The target is an acetyltransferase from Methanocella sp. CWC-04, or possibly one domain of it, and the binder is a nanobody of 113 residues.

Target sequence: MLQQDAGNACTYFKRRTTGIISNVLGDYYITQHMRTYILRASGMRLGKGVRIRAPMHVERPDRLTIGESSFINREVYIDNTAAPVHIGKNVIIGFRTSITTSSHDPRSRDMEGRAITIGDDVWIGACATILPGIKIGDGAVVAGGAVITKDVEPYTMVGGVPARPIKSLRDDQ

Starting nanobody sequence: DVQLVESGGGLVQPGGSLRLSCAASESIAGIRFMAWYRQGPGEQRELVAVIFSGGSALYADSVKGRFTISRDNAKNMVYLLMSNLRPEDTAVYYCNRLFHEPWGQGTQVTVSS

Co-folded model of the target and the binder:
């Protein structure tokens, strides 16, 4: 399943913008530059060519790094209050995906143990959930709706709740 | 920016086959995810298939088992082989990098008895 119900929300957003596309293509480009400028001013580390669709919710912009050429779709929620989140280069994060470093577990783990690292060339599908301390290896693909409770090996497709390996993508290396 | 031109559409009867082609103006070898989308009458554009740079592919449930996406990096081409076509496959088909704009003109596929 490539996309489930994300189309309705995307349709609503697209309808609001398509009526003015011819007049705002330049404005849209400027809006992206303004958005990334504002986010960098708040402390977010953004590589060259990062594209972010509004809205995106980030609790601590100063603890978020996004590598070059990555794309963050709308309604992504990042709760990085407990630890930083690092997103590599050429990453695609789908609509409504949630990334959280917070946990109800009263463990005495330090910030590094809760930190989330997403490698390079990763595709995270729509409506996925990434839990504290998770490392997603380079080239991994997370199917839409998956809940990631354990690290994901590089060049591996995972899916489900809880997510399990579906197939190897090592031929893409 | 890479320019993408779709072709190969046409009128076909139910159960028929078509092969769509997508010609890129520049190398696609470094592009990990290429995709085919479609937009039917009065419908939203939907993702149909994704082809990875290494040859892995993903399909929408509605076309799984009937459509095959492929790519030829040396020729800068992406293909969609459509078999056992149904009237609900009638749409304008578009080729693009996954989650990229702008869209080309697309190629019309019409399946009717």
């Amino acid at each position: 399943m490539l996309q489930q119900d994300a189309g309705n929300a995307c349709t609503y957003f697209k309808r609001r913008t398509t009526g003015i596309i011819s007049n705002v293509l330049g404005d849209y480009y400027i809006t992206q530059h303004m958005r990334t400028y504002i986010l960098r001013a708040s402390g977010m580390r953004l590589g060259k060519g990062v594209r972010i669709r509004a809205p995106m919710h980030v609790e601590r912009p100063d603890r978020l790094t996004i590598g070059e050429s990555s794309f963050i779709n709308r309604e992504v929620y990042i709760d990085n209050t407990a630890a930083p989140v690092h997103i590599g280069k050429n990453v695609i994060i789908g609509f409504r995906t949630s990334i959280t470093t917070s946990s109800h577990d009263p463990r005495s783990r330090d910030m590094e143990g809760r930190a989330i690292t997403i490698g390079d060339d990763v595709w995270i599908g729509a409506c996925a959930t990434i839990l504290p301390g998770i490392k997603i290896g380079d080239g991994a693909v997370v199917a839409g709706g998956a809940v990631i409770t354990k690290d994901v090996e590089p060049y591996t497709m995972v899916g489900g709740v809880p997510a399990r390996p579906i197939k190897s993508l090592r031929d893409d290396q | 920016d890479v320019q993408l031109v779709e072709s190969g559409g046409g009128l076909v009867q139910p159960g028929g086959s078509l092969r769509l082609s997508c010609a890129a103006s520049e190398s696609i070898a470094g592009i990990r995810f290429m995709a085919w989308y479609r937009q039917g009458p009065g419908e939203q554009r939907e993702l149909v298939a994704v082809i990875f740079s290494g040859g892995s592919a993903l399909y929408a449930d509605s076309v799984k088992g009937r459509f095959t996406i492929s790519r030829d990096n040396a020729k800068n081409m992406v293909y969609l082989l459509m078999s056992n076509l149904r009237p609900e496959d009638t749409a304008v088909y578009y080729c693009n990098r996954l989650f990229h704009e702008p869209w080309g003109q697309g190629t019309q596929v019409t399946v009717s008895s």

Residues are numbered sequentially along each chain, not by an antibody convention. All structures and binding outcomes here are computed predictions, not measurements.

The target site consists mostly of loops. It includes a hydrophobic surface formed by Phe71, Ile92, Trp123, Val141, Met157 and Leu169, together with Tyr155 and charged residues such as Arg51, Asp121 and Asp172.

In the starting nanobody, Phe33 of CDR1, Val50, Phe52 and Leu58 of CDR2, and Leu98 and Phe99 of CDR3 all rest against the target's Trp123. The binder's Arg32 forms a salt bridge with Asp172, hydrogen bonds to the backbones of Asp121 and Gly139, and lies against Tyr155. The backbones of the binder's Gly54 and Phe99 hydrogen bond to Asp172 and Arg51, respectively. Each variant is made from, and compared with, the best design so far, called the working design.

Calculations indicate that S53T with Y59N strongly disfavors complex formation. The binder's residue 53 only grazes the target's Asp172 as either serine or threonine, and residue 59 has no steady contact before or after. Nearby, the binder's Phe52 loses its contact with the target's Met157. The edits may disturb the shape of CDR2, although their effects cannot be separated.

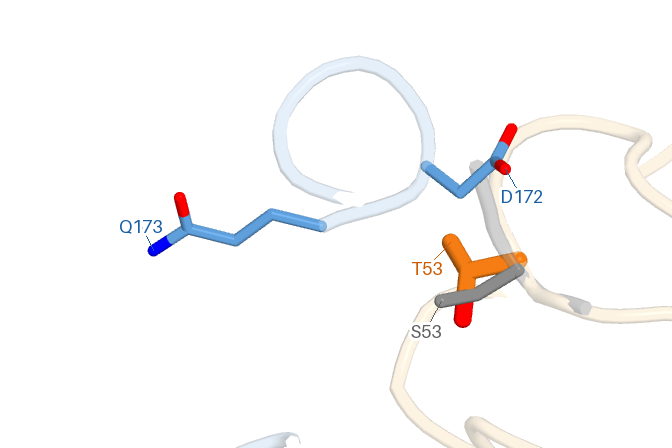
S53T near the target's Asp172 and Gln173, with the old side chain in gray, the new one in orange and target residues in blue. The close-ups each come from a single predicted structure, whose polar contacts are dashed; the text follows the consensus of the predictions, so the two can differ.

After A57E, the binder is predicted to hold the target much more tightly, and this variant becomes the working design. The binder's Ala57 only brushes the target's Lys167, and Glu57 makes no steady contact, so the contacts do not explain the gain. A longer-range attraction between glutamate and lysine is possible, but no salt bridge is seen.

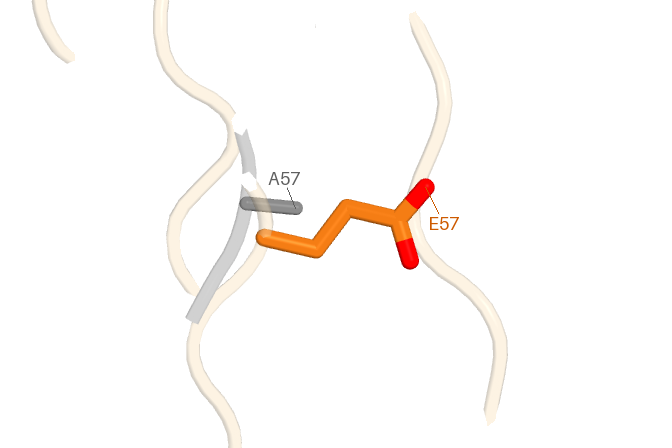
A57E, with no target residue close enough to be drawn.

The complex bearing F52V and S53T is likely far looser than that of the working design. The binder's Phe52 lies against the target's Trp123, Met157, Leu169 and Asp172, whereas neither Val52 nor Thr53 keeps a steady contact. The pose shifts, and both Arg32 and Gly54 lose their hold on Asp172. New contacts from the binder's Leu47 to Trp123 and from the Glu57 backbone to Lys167 do not compensate. Valine is probably too short to replace the ring, though Thr53 may share responsibility.

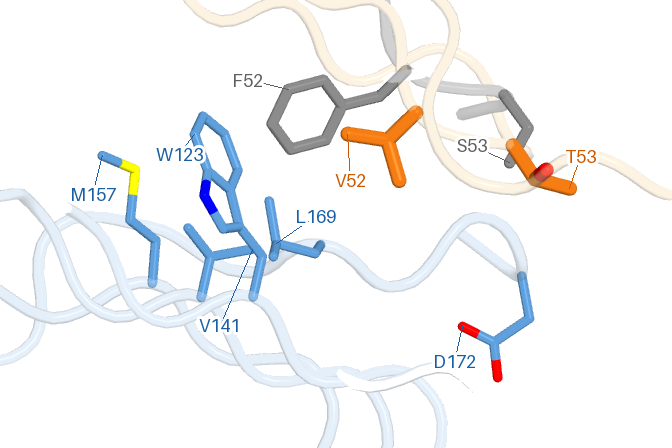
F52V and S53T beside the target's Trp123, Val141, Met157, Leu169 and Asp172.

As a result of R32Q, much predicted affinity is lost. The binder's Gln32 still hydrogen bonds to the backbone of the target's Gly139 and touches Asp121 and Tyr155, but the salt bridge to Asp172 and the hydrogen bond to the Asp121 backbone disappear. The pose shifts, bringing the binder's Phe33 against Asp121 and drawing Phe52 off Trp123, Met157 and Asp172. This suggests that arginine also helps to seat the neighboring hydrophobic contacts.

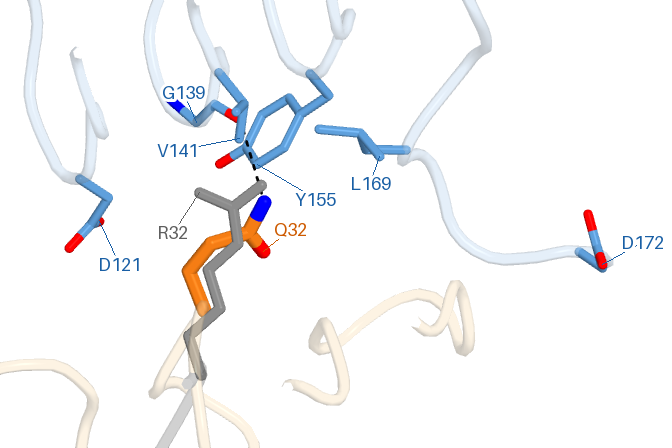
R32Q among the target's Asp121, Gly139, Tyr155 and Asp172.

In the calculations, V50A combined with L98M weighs heavily against complex formation. No reliable pose emerges, so the new contacts are unknown. In the working design, the binder's Val50 and Leu98 both meet the target's Trp123, and Leu98 also meets Ile92. Shortening one side chain while making the other more flexible plausibly loosens the fit around the tryptophan.

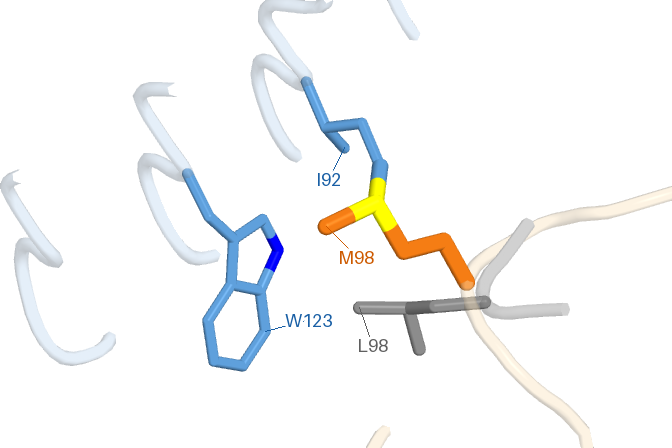
L98M beside the target's Ile92 and Trp123.

With R32K and S53K, the binder is expected to grip the target far more loosely, and it cannot be placed with confidence. Lysine preserves the charge of the binder's Arg32 but lacks the flat guanidinium group that can donate hydrogen bonds in several directions. Lys53 adds a long, charged side chain where serine only skims the target's Asp172. Either edit could be responsible, but extra positive charge near this aspartate does not appear sufficient.

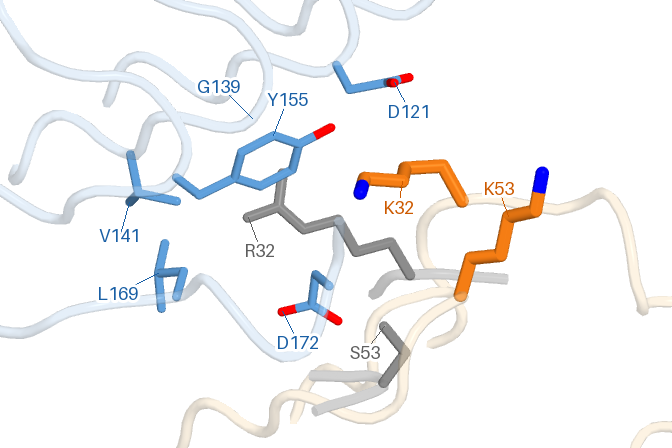
R32K and S53K near the target's Asp121, Gly139, Tyr155 and Asp172.

The complex formed with G55K is likely about as tight as that of the working design, which is retained. The binder's residue 55 makes only glancing contact with the target's Asp172 as either glycine or lysine. The position apparently has room for a long side chain, but the charge finds no steady partner.

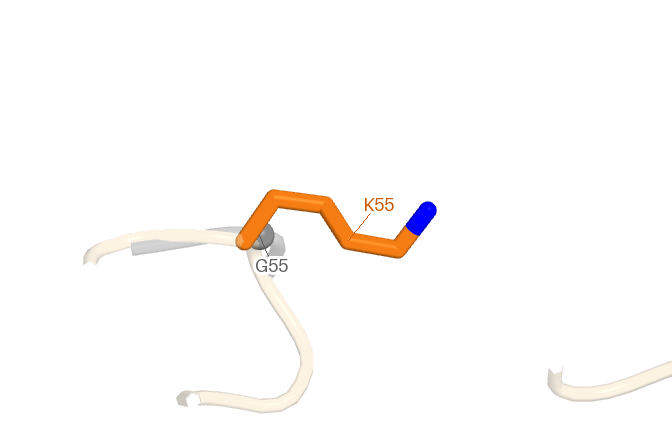
G55K, with no target residue near enough to be shown.

R32M brings a large loss of predicted affinity and leaves the pose uncertain. Methionine resembles the aliphatic stem of the binder's Arg32, but it can neither pair with the target's Asp172 nor donate side-chain hydrogen bonds to Asp121 and Gly139. As with glutamine, the loss points to the importance of arginine's charged tip.

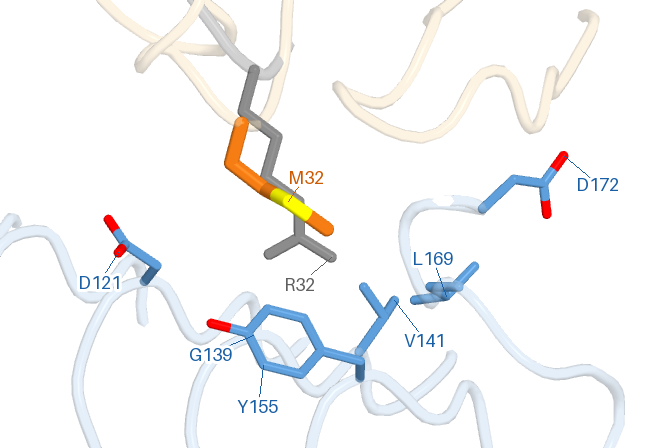
R32M among the target's Asp121, Gly139, Tyr155 and Asp172.

Calculations show F52Y to be highly unfavorable to complex formation, with no dependable pose. The edit adds only a hydroxyl group to the binder's ring, which in the working design sits among the target's Trp123, Met157, Leu169 and Asp172. This largely nonpolar space may offer the hydroxyl neither room nor a suitable partner. Together with the valine variant, the result suggests a close fit to phenylalanine.

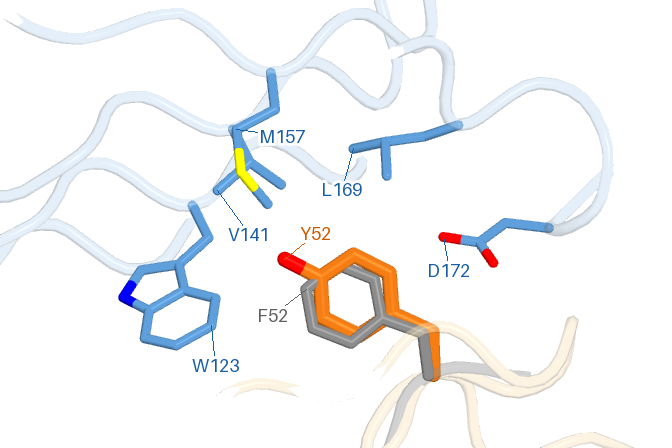
F52Y laid onto the earlier design's pose, near the target's Trp123, Val141, Met157, Leu169 and Asp172.

After F33N and F99I, the modelled hold on the target is much weaker, and the binder has no well-defined placement. Both original rings touch the target's Trp123, and the binder's Phe99 also reaches Phe71 and Ile92. Asparagine is small and polar, while isoleucine is hydrophobic but lacks a broad, flat face. The loss of aromatic surface is a likely cause, though it cannot be assigned to one position.

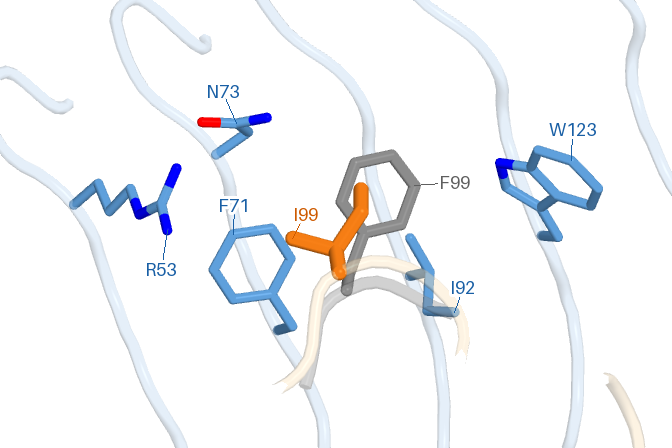
F99I laid onto the earlier design's pose, near the target's Arg53, Phe71, Asn73, Ile92 and Trp123.

A binder bearing E57S and F99G probably forms a far looser complex, and its pose is unresolved. Glycine removes the ring that meets the target's Phe71, Ile92 and Trp123, and may make the backbone that bonds to Arg51 more mobile. Serine simultaneously replaces the binder's Glu57, which improved the prediction earlier, so both edits may contribute.

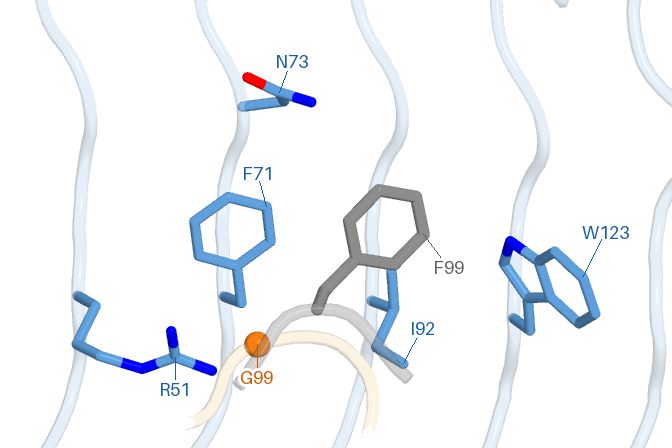
F99G laid onto the earlier design's pose, near the target's Arg51, Phe71, Asn73, Ile92 and Trp123.

With R32Y, computed affinity falls sharply and no credible pose is found. A tyrosine on the binder could in principle stack against the target's Tyr155 and donate a hydrogen bond. It is rigid and neutral, however, and presumably cannot link Asp172 to the backbones of Asp121 and Gly139 as arginine does.

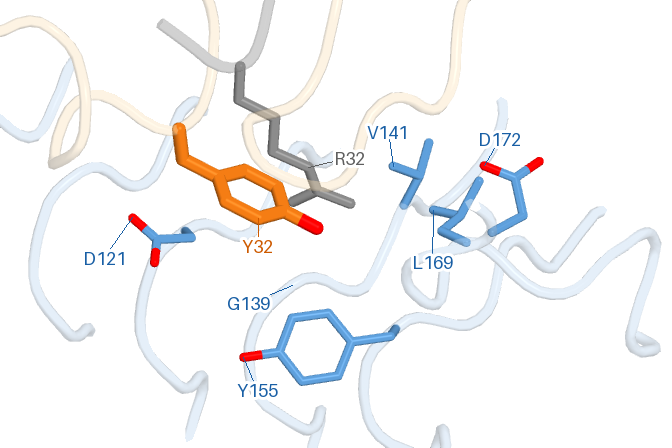
R32Y among the target's Asp121, Gly139, Tyr155 and Asp172.

Calculations indicate that pairing R32Q with L98F greatly hinders complex formation, leaving no trustworthy pose. The binder's Gln32 cannot form the salt bridge to the target's Asp172, and that edit is already very unfavorable alone. Phe98 does not rescue it and might crowd the target's Ile92 and Trp123, but its own effect is masked.

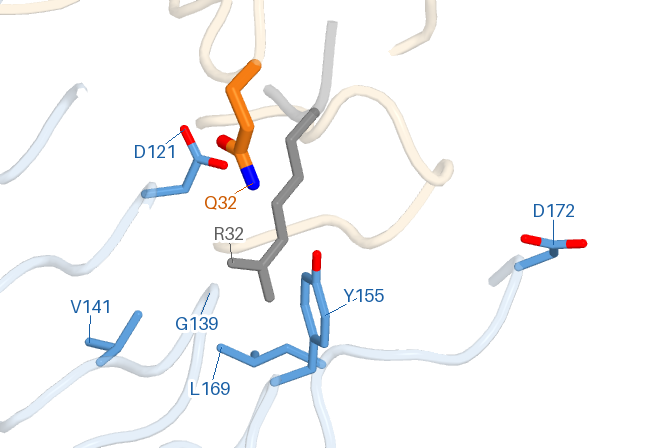
R32Q near the target's Asp121, Gly139, Tyr155 and Asp172.

After G55T and L58V, the binder is predicted to hold the target more tightly, and both edits join Glu57 in the working design. Where the binder's Gly55 only grazes Asp172, Thr55 hydrogen bonds to the target's Asp171 through both backbone and side chain. Val58 gives up leucine's contact with Trp123 and only brushes Met157, while the binder's Phe99 also leaves Trp123. A short hydroxyl side chain suits an aspartate partner, and the new bonds plausibly outweigh the lost packing, although neither edit is tested alone.

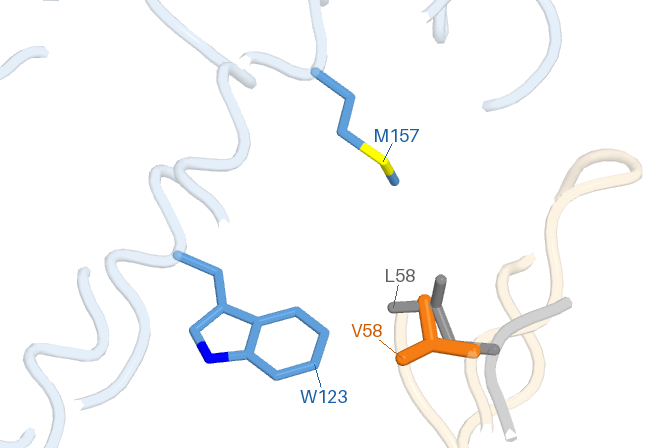
L58V beside the target's Trp123 and Met157.

The complex bearing S56E and L98F is likely much looser than that of the updated working design, and its geometry is uncertain. The binder's Ser56 lightly touches the target's Lys167 and Leu169, so glutamate brings charge near a hydrophobic residue as well as a potential partner. Phe98 again puts a larger ring where leucine fits against Ile92 and Trp123. Crowding is possible, but this edit is never isolated.

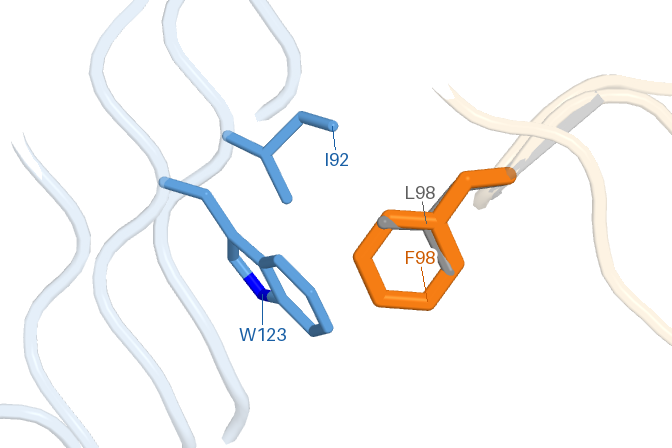
L98F laid onto the earlier design's pose, beside the target's Ile92 and Trp123.

As a result of R32L and T55Y, predicted affinity drops steeply, and the binder has no convincing placement. Leucine cannot reproduce the polar bonds of the binder's Arg32, while tyrosine carries its hydroxyl much farther out than the threonine that bonds to the target's Asp171. The other replacements of Arg32 suggest that leucine alone could account for the loss, so the effect of Tyr55 remains open.

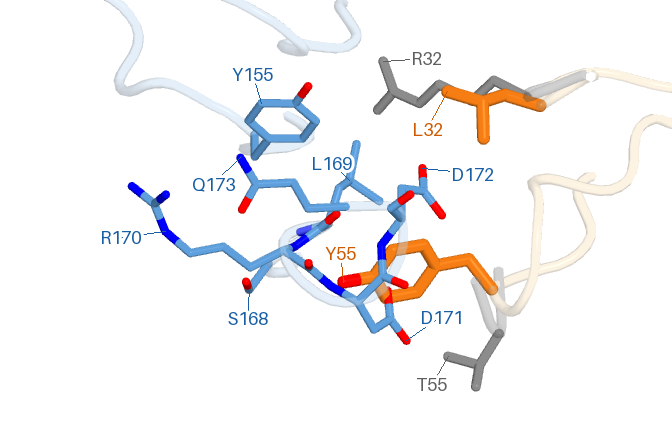
R32L and T55Y laid onto the earlier design's pose, near the target's Tyr155, Leu169, Asp171 and Asp172.

The best design overall therefore carries G55T, A57E and L58V, and is predicted to bind far better than the starting nanobody. Its interface is modelled with confidence and also includes a hydrogen bond from the binder's Ser53 to the backbone of the target's Asp172.

Final nanobody sequence: DVQLVESGGGLVQPGGSLRLSCAASESIAGIRFMAWYRQGPGEQRELVAVIFSGTSEVYADSVKGRFTISRDNAKNMVYLLMSNLRPEDTAVYYCNRLFHEPWGQGTQVTVSS

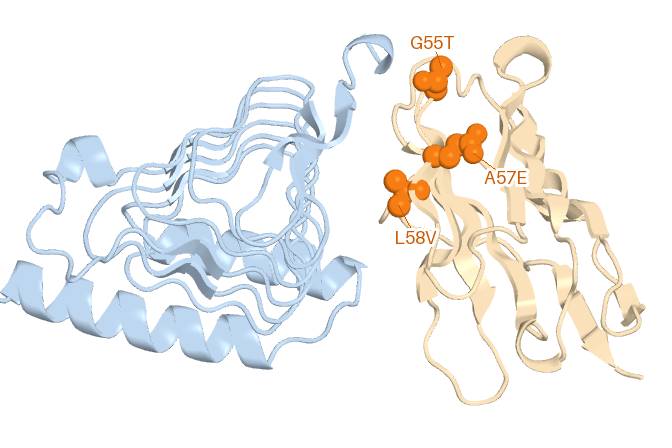
The whole final complex, with the target in pale blue, the binder in pale orange and side chains that differ from the start as orange spheres.

The predictions favor a binder that covers the hydrophobic surface around the target's Trp123 and secures it with polar bonds. The clearest preferences are for arginine at binder position 32, joining Asp172 to the backbones of Asp121 and Gly139, and phenylalanine at 52, fitted among Trp123, Met157 and Leu169. Paired edits suggest also keeping the binder's Phe33, Val50 and Leu98 against Trp123, and Phe99 against Phe71 and Ile92. In CDR2, the predictions favor small residues at 53 and 54 beside Asp172, Thr55 bonded to Asp171 in combination with Val58, and glutamate at 57 despite its lack of steady contact. They argue against replacing Arg32, adding a hydroxyl to Phe52, or shrinking the side chains of the hydrophobic core, and they show no benefit from adding lysine near Asp172.